Interviewer: The starting design is a nanobody against a HypC/HybG/HupF family hydrogenase formation chaperone from a Geodermatophilaceae bacterium.

The target is: MCLTVPGQILGLAPDSLGQVALVDVIGVSRRVNVGTLDDEQQVGPGDWILIHMGCALAKIDETEATRLLGSLTPGSHPGSSADPR

The binder is: QVQLQESGGGLVQAGGSLRLSCAASGRTSIIRTRGWFRQAPGKEREFVAAISKSGGTTKYVDSVKGRFTISRDNSKNTVYLEMNSLKPEDTAVYYCGASYWRSVNLRNPSDLDYWGQGTQVTVSS

The predicted pose of the binder on its target:
Amino acid sequence: MCLTVPGQILGLAPDSLGQVALVDVIGVSRRVNVGTLDDEQQVGPGDWILIHMGCALAKIDETEATRLLGSLTPGSHPGSSADPR
Amino acid sequence: QVQLQESGGGLVQAGGSLRLSCAASGRTSIIRTRGWFRQAPGKEREFVAAISKSGGTTKYVDSVKGRFTISRDNSKNTVYLEMNSLKPEDTAVYYCGASYWRSVNLRNPSDLDYWGQGTQVTVSS
Repeated sequence: MCLTVPGQILGLAPDSLGQVALVDVIGVSRRVNVGTLDDEQQVGPGDWILIHMGCALAKIDETEATRLLGSLTPGSHPGSSADPR
Repeated sequence: QVQLQESGGGLVQAGGSLRLSCAASGRTSIIRTRGWFRQAPGKEREFVAAISKSGGTTKYVDSVKGRFTISRDNSKNTVYLEMNSLKPEDTAVYYCGASYWRSVNLRNPSDLDYWGQGTQVTVSS
């Protein structure tokens, strides 16, 4: 029941001391707490993260982000129903 | 809120070694990636090495791989650059920097949030 969404990091929010990022979430800039990420997560501007309840959960790669965005955006399906099942 | 101070620079013969130190003070709990850049006369400041907060991830510019080692001692808030097999082309002012970010992929000086004043390294032939 909890919604997680991908977002692409734009940069750090000013005066946040590295705790809040500006993140593009489906075309909308959102403030996201990135202080929750493991200190060894190699994240920076342009990287993708999973967001849950305003906090970053993890870094994801662009392929996974694209797949998740496809499931959230109507008409963005990977192929036709002719694909082998 | 973070101050960085380099030390350990100097004059050394080609083939010699130096160890640079970068001590951090102030509100150091919020910085993560630490790194070294260098600037030779007439050139732009270029990336040398970076290290993650825990020390588990490092990155080096290709020209120093196998010769330079970056390390950190978090109990002293200090980062080191151990430079071996020094060459005249390593001559530069070496700057340490620190970032709020976690990525060791530092391309430009703007990727760091704090800088030291620099320490001169001169390698004679």

How does it sit?

Designer: Nothing here is measured in a lab; structures and outcomes alike are computer predictions. Numbering runs sequentially along each chain. The binder's CDR1 and CDR2 loops meet an acidic target loop around Asp39 and Glu40. CDR3 follows that loop onward and covers a nonpolar patch around target Leu12.

Interviewer: Take glutamine in place of Arg27, which grazes target Leu17 from CDR1. Does it help or harm?

Designer: Neither, really, in the prediction. Glutamine grazes Leu17 too, so the charge seems dispensable. The starting design remains the incumbent, the best so far, on which each change is made.

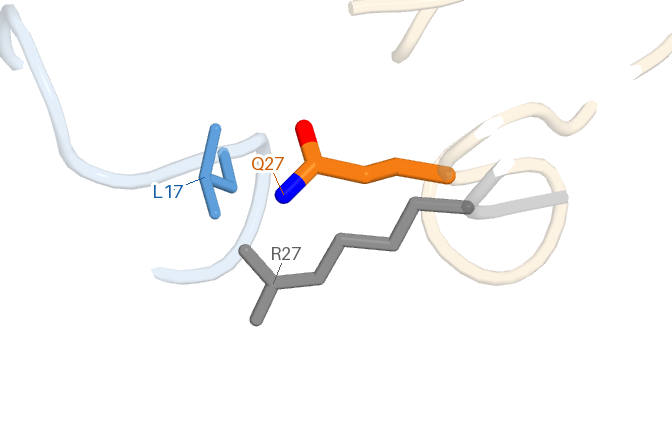
Glutamine (orange) in place of binder Arg27 (gray), with target Leu17 (blue). The close-ups each come from a single predicted structure, whose polar contacts are dashed; the text follows the consensus of the predictions, so the two can differ.

Interviewer: In CDR2, Ser52 and Ser54 both hydrogen-bond to target Glu40. What is the net effect of histidine and lysine in their respective places?

Designer: A net loss in predicted binding. No reliable pose emerges, so the new contacts are unknown. Larger side chains may disrupt the bonds to Glu40.

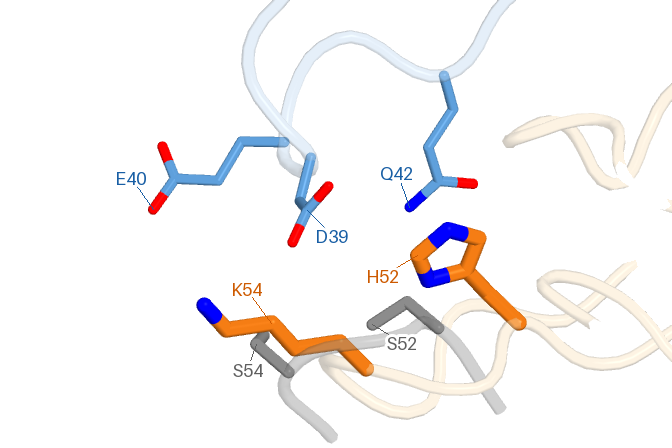
Histidine and lysine in place of binder Ser52 and Ser54, with target Asp39, Glu40 and Gln42.

Interviewer: In CDR3, Trp101 covers the nonpolar patch, while Arg102 bonds to the target's backbone and Asp39. Valine in place of Trp101 and asparagine in place of Arg102?

Designer: Negative, as modelled, and the placement is uncertain. Both replacements are probably too short to reach the same partners.

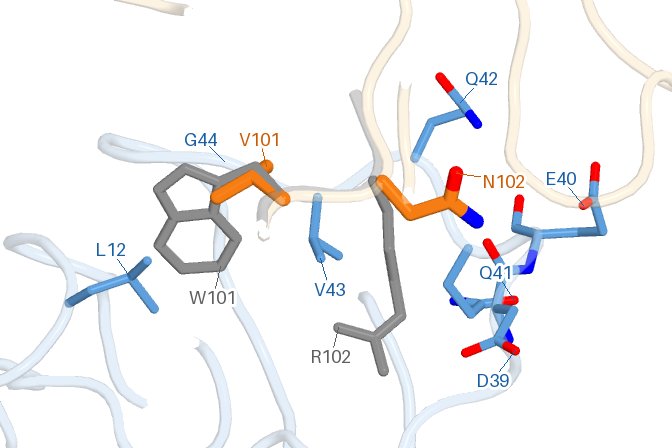
Valine and asparagine at binder 101 and 102, overlaid on the incumbent's pose, with target Leu12, Asp39 and Val43.

Interviewer: Consider tryptophan in place of Arg27, beside target Leu17; asparagine in place of Thr57, against target Gln42; and phenylalanine in place of Trp101, on the patch. Help or harm?

Designer: Harm, by prediction, with no dependable pose. Phenylalanine may cover too little of the patch, though any of the three could be responsible.

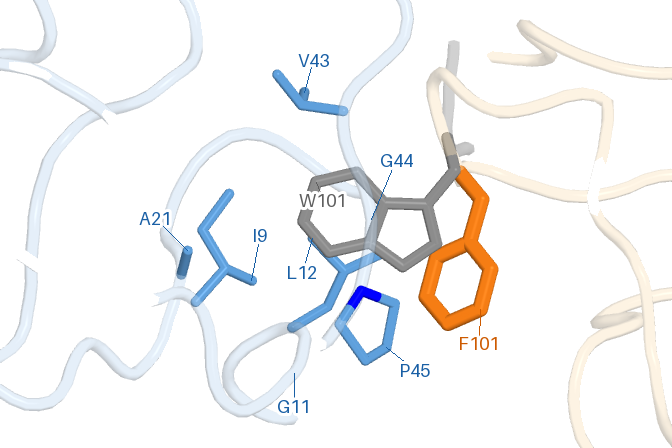
Phenylalanine in place of binder Trp101, with target Ile9, Leu12, Val43 and Pro45.

Interviewer: Binder Ser103 bonds backbone to backbone with target Val43. What is the net effect of valine in its place?

Designer: A predicted loss, without a settled pose. Valine has the same backbone groups, but its branched side chain may hinder their close approach.

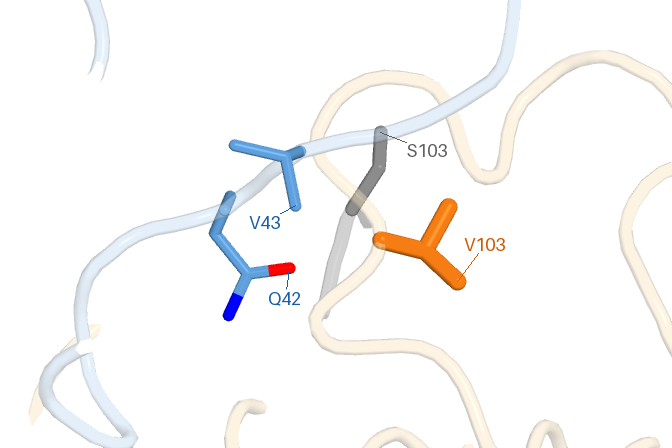
Valine in place of binder Ser103, with target Gln42 and Val43.

Interviewer: What about phenylalanine in place of Ser52, and asparagines in place of Ser54 and Gly55? The serines hold target Glu40; the glycine has no steady partner.

Designer: Negative, as computed, with the contacts unresolved. A ring at 52 might crowd Glu40, or losing glycine might strain the binder's turn.

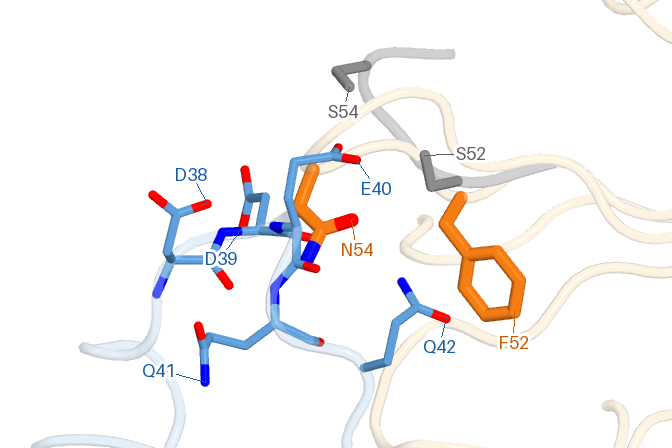
Phenylalanine and asparagine at binder 52 and 54, overlaid on the incumbent's pose, with target Asp38 through Gln42.

Interviewer: Binder Arg102 pairs with target Asp39 and bonds to the backbone of target Val34, Leu37 and Asp38. Does histidine in its place help or harm?

Designer: It harms predicted binding, and the pose becomes doubtful. Histidine is shorter and mostly uncharged, so it probably cannot reproduce arginine's fan of hydrogen bonds.

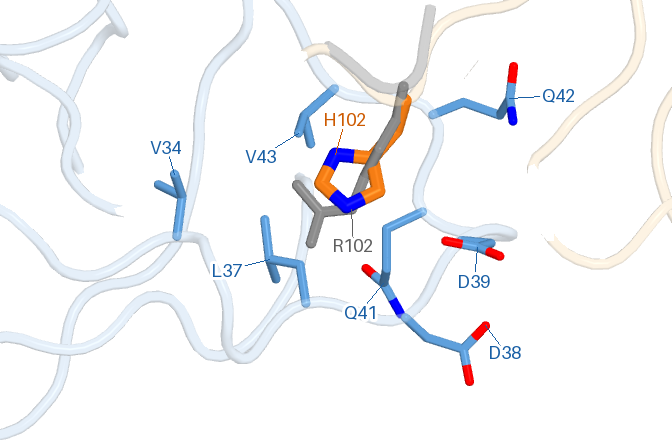
Histidine in place of binder Arg102, with target Val34, Leu37, Asp38 and Asp39.

Interviewer: And the net effect of tryptophan in place of Ser103, the backbone partner of target Val43?

Designer: A computed loss, with no trustworthy placement. Together with the valine result, that suggests little room here.

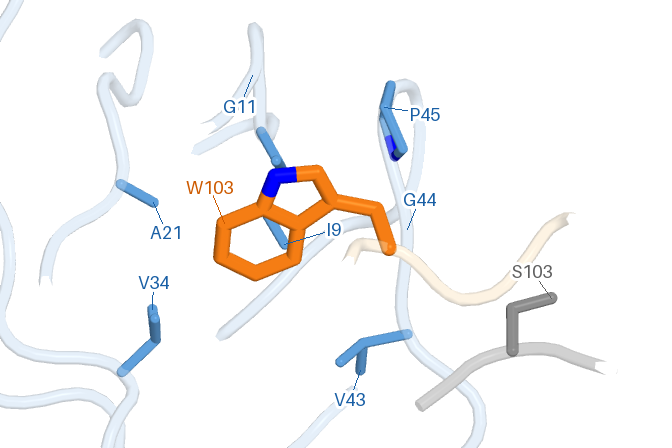
Tryptophan in place of binder Ser103, overlaid on the incumbent's pose, with target Ile9, Val43 and Pro45.

Interviewer: Take arginine in place of Lys53, which pairs with target Asp39; isoleucine in place of Thr57, on target Gln42; and glycine in place of Asn108, which lacks steady contact. In a word?

Designer: Negative, the prediction says. With the pose uncertain, contacts cannot explain which change costs.

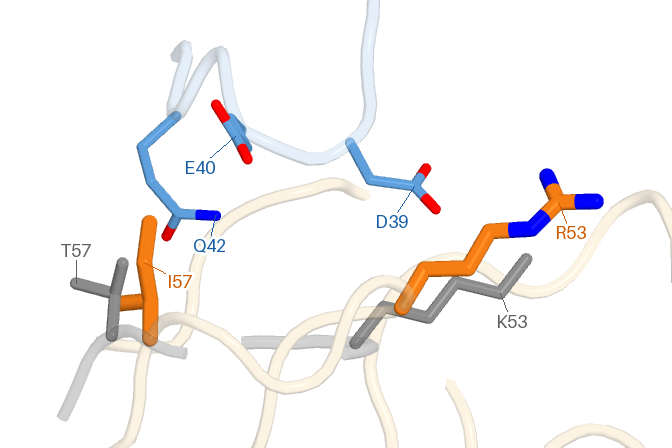
Arginine and isoleucine at binder 53 and 57, with target Asp39, Glu40 and Gln42.

Interviewer: Now threonine and arginine in place of Ser52 and Ser54, both on target Glu40, plus glutamate in place of Trp101 on the patch. Help or harm?

Designer: Harm is predicted, and no clear pose forms. A negative charge on a nonpolar patch beside an acidic loop is a plausible cause, but it isn't isolated.

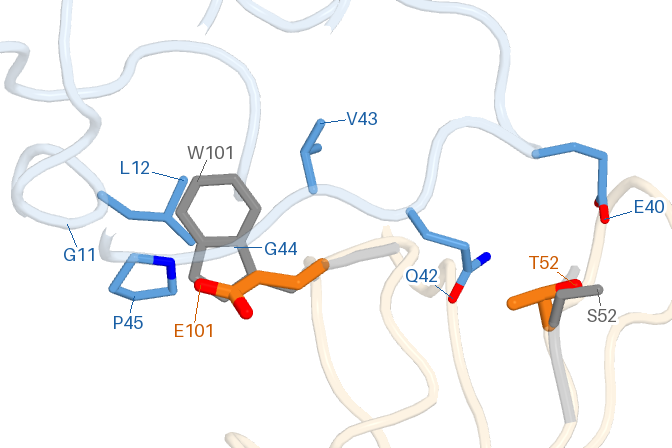
Threonine and glutamate at binder 52 and 101, overlaid on the incumbent's pose, with target Leu12, Glu40 and Val43.

Interviewer: Binder Tyr100 rests against target Leu12, Leu17 and Gly18. What is the net effect of valine in its place?

Designer: A loss in modelled binding, with the placement unresolved. Valine is short and branches near the backbone, so it may not reach that surface.

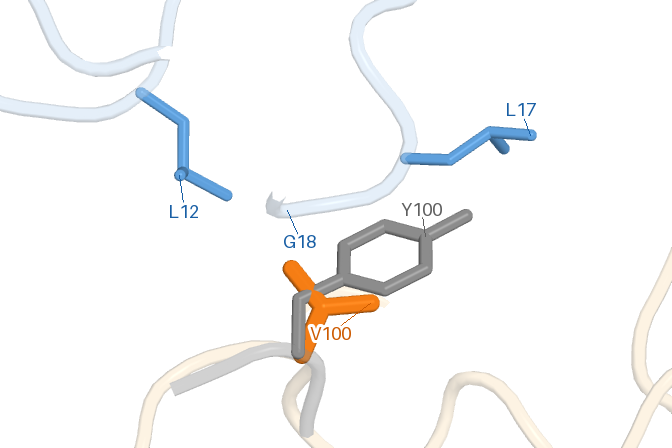
Valine in place of binder Tyr100, with target Leu12, Leu17 and Gly18.

Interviewer: What does arginine do in place of Gly56, which only brushes target Glu40?

Designer: Neutral, as predicted. Arginine lies against Glu40 without forming a salt bridge, which perhaps adds too little. The starting design is still the incumbent.

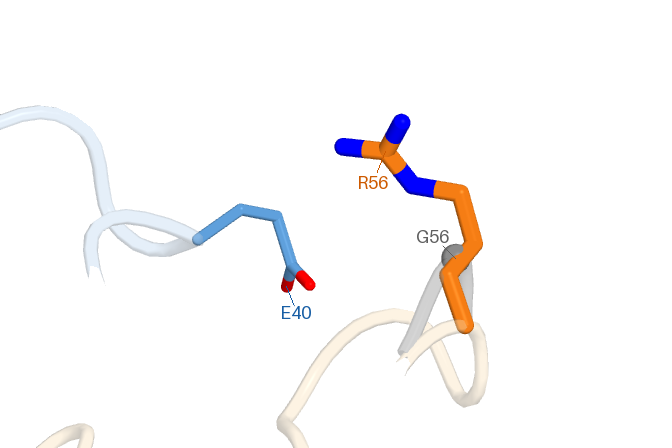
Arginine in place of binder Gly56, with target Glu40.

Interviewer: Binder Ser54 holds target Glu40 through side-chain and backbone hydrogen bonds. Does lysine in its place, alone, help or harm?

Designer: It helps predicted binding, and this becomes the incumbent. The hydroxyl's bond goes, but the backbone bond and packing stay, and binder Gly56 gains a backbone bond to Glu40. Positive charge probably suits the acidic loop. That points to His52, alone or combined with lysine, as the trouble in the earlier pair.

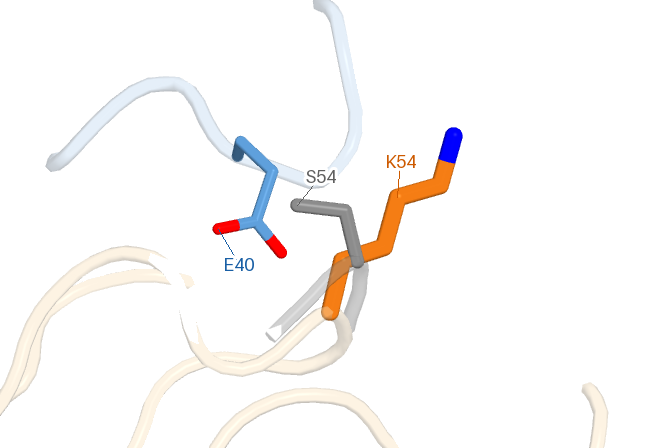
Lysine in place of binder Ser54, with target Glu40.

Interviewer: What is the net effect of isoleucine in place of Thr57, which leans on target Gln42?

Designer: No net effect is predicted, so it isn't kept. Isoleucine leans on Gln42 as well, suggesting that the contact needs no hydroxyl.

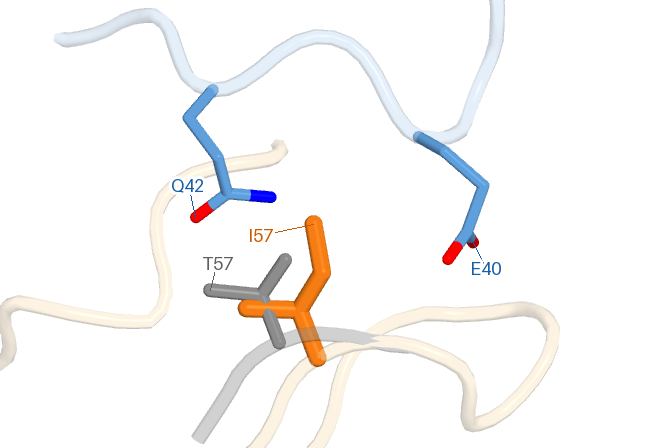
Isoleucine in place of binder Thr57, with target Glu40 and Gln42.

Interviewer: Take that same isoleucine by target Gln42, plus tyrosines in place of Asn105 and Asp111, two CDR3 residues without steady contacts. In a word?

Designer: Positive, and by a large predicted margin; all three enter the incumbent. Binder Ile57 and Tyr105 lie against target Gln42, while binder Tyr111 and Leu106 meet target Pro45. Binder Arg102 and Val104 lose their packing against target Gln41 and Gln42, respectively.

Since isoleucine alone is neutral, the gain likely involves one or both tyrosines. Aromatic rings pack well against proline and glutamine, and removing an aspartate may ease repulsion from this acidic target.

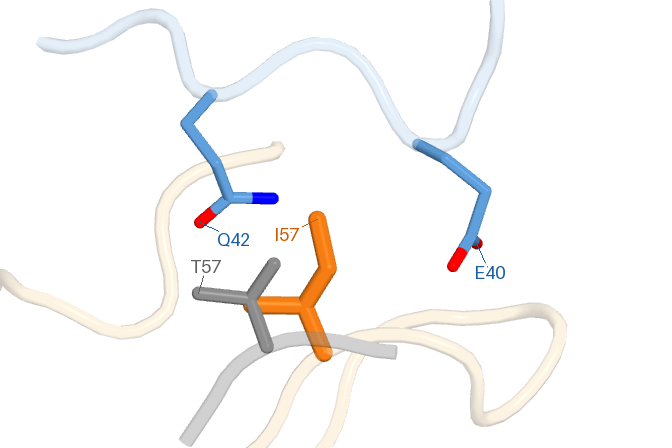
Isoleucine in place of binder Thr57 in this design, with target Glu40 and Gln42.

Interviewer: Consider tyrosine in place of Arg27, near target Leu17; methionine in place of Tyr100, now on target Leu17 and Gly18; and serine in place of Tyr105, on target Gln42. Help or harm?

Designer: Neither, as modelled, so the incumbent stays. Binder Tyr27 skims Leu17, and Met100 keeps both partners. Binder Ser105 loses contact, but Val104 settles back against Gln42. Tyr105 may therefore be replaceable, unless the other changes mask its loss.

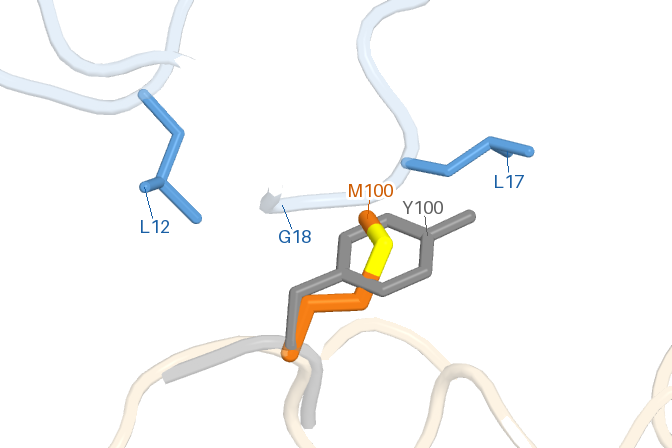
Methionine in place of binder Tyr100, with target Leu12, Leu17 and Gly18.

Interviewer: What is the net effect of leucine in place of Tyr100, on target Leu17 and Gly18, with tyrosine in place of Leu112, which has no regular partner?

Designer: A net gain in predicted binding, and both are kept. Binder Leu100 touches just Leu17, and Tyr112 makes no steady contact. Binder Arg32 now bonds to Leu17's backbone and rests on Gly18. Target Asp39 loses its salt bridges to binder Arg32 and Lys53 and its packing with Arg102, but gains contact with Lys54.

Leucine may make room for Arg32 while reaching farther than valine, or Tyr112 may reshape CDR3. Neither can take sole credit.

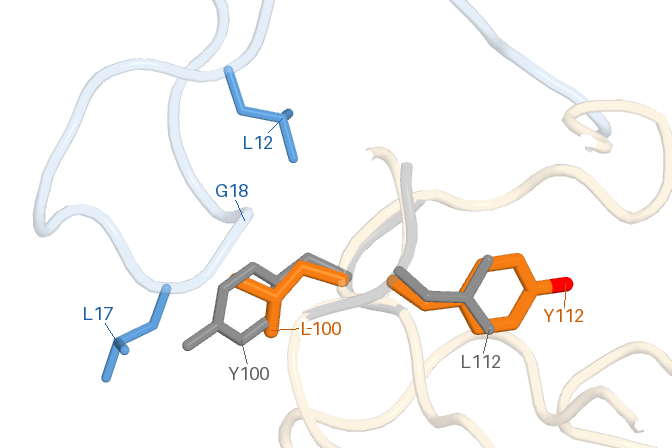
Leucine and tyrosine at binder 100 and 112, with target Leu12, Leu17 and Gly18.

Interviewer: Valine in place of Arg27, still just grazing target Leu17?

Designer: Neutral by prediction, and not kept. Valine has no steady contact, which fits a position at the rim of the interface.

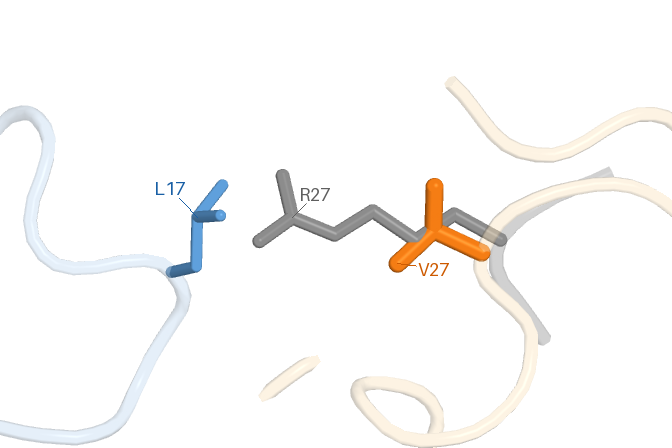
Valine in place of binder Arg27, with target Leu17.

Interviewer: Binder Ser103 now only brushes target Gln42 and Val43, while Val104 makes a backbone bond to Gln42. Do phenylalanine and threonine in their respective places help or harm?

Designer: They harm predicted binding greatly, leaving no credible pose. Crowding at 103 would fit the valine and tryptophan results, though threonine may contribute.

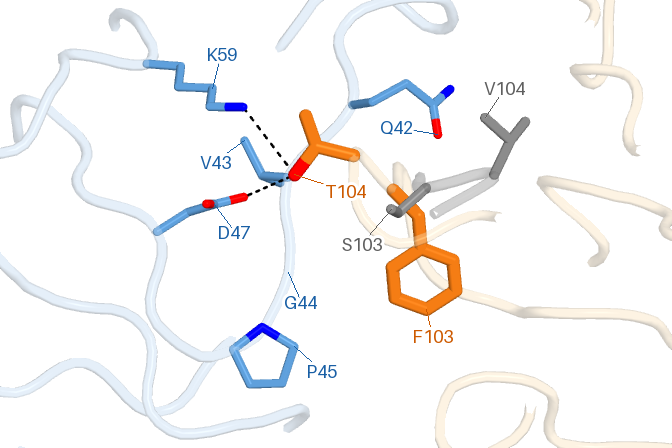
Phenylalanine and threonine at binder 103 and 104, with target Gln42, Val43, Gly44 and Pro45.

Interviewer: Which design is best overall?

Designer: The incumbent, carrying Lys54, Ile57, Leu100, Tyr105, Tyr111 and Tyr112. It is predicted to bind far better than the start, with a confidently modelled interface.

Its sequence is: QVQLQESGGGLVQAGGSLRLSCAASGRTSIIRTRGWFRQAPGKEREFVAAISKKGGITKYVDSVKGRFTISRDNSKNTVYLEMNSLKPEDTAVYYCGASLWRSVYLRNPSYYDYWGQGTQVTVSS

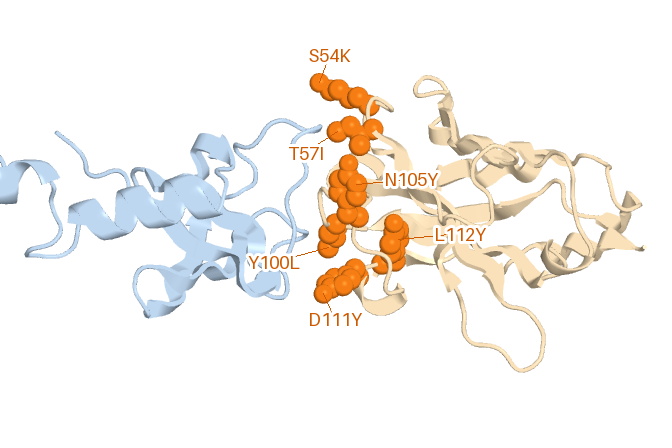
The final complex, with the target pale blue, the binder pale orange and the changed side chains as orange spheres.

Interviewer: What does this target want from a binder?

Designer: The predictions favor a CDR3 with tryptophan at 101, covering target Ile9, Leu12 and Pro45, and arginine at 102, bonding to the target loop's backbone. They favor added packing around target Gln42 and Pro45, supplied here by binder Tyr105, Leu106 and Tyr111. Against target Leu17, binder position 100 accepts tyrosine and, alongside other changes, methionine or leucine.

In CDR2, they favor a small hydrogen-bonding serine at 52 and lysine at 54, both facing target Glu40. Binder position 27 looks tolerant, and 57 takes threonine or isoleucine. The predictions argue against bulk at 103, valine at 100 and shortening Arg102. Replacing Trp101 or enlarging Ser52 also looks unwise, though that evidence comes only from combined changes.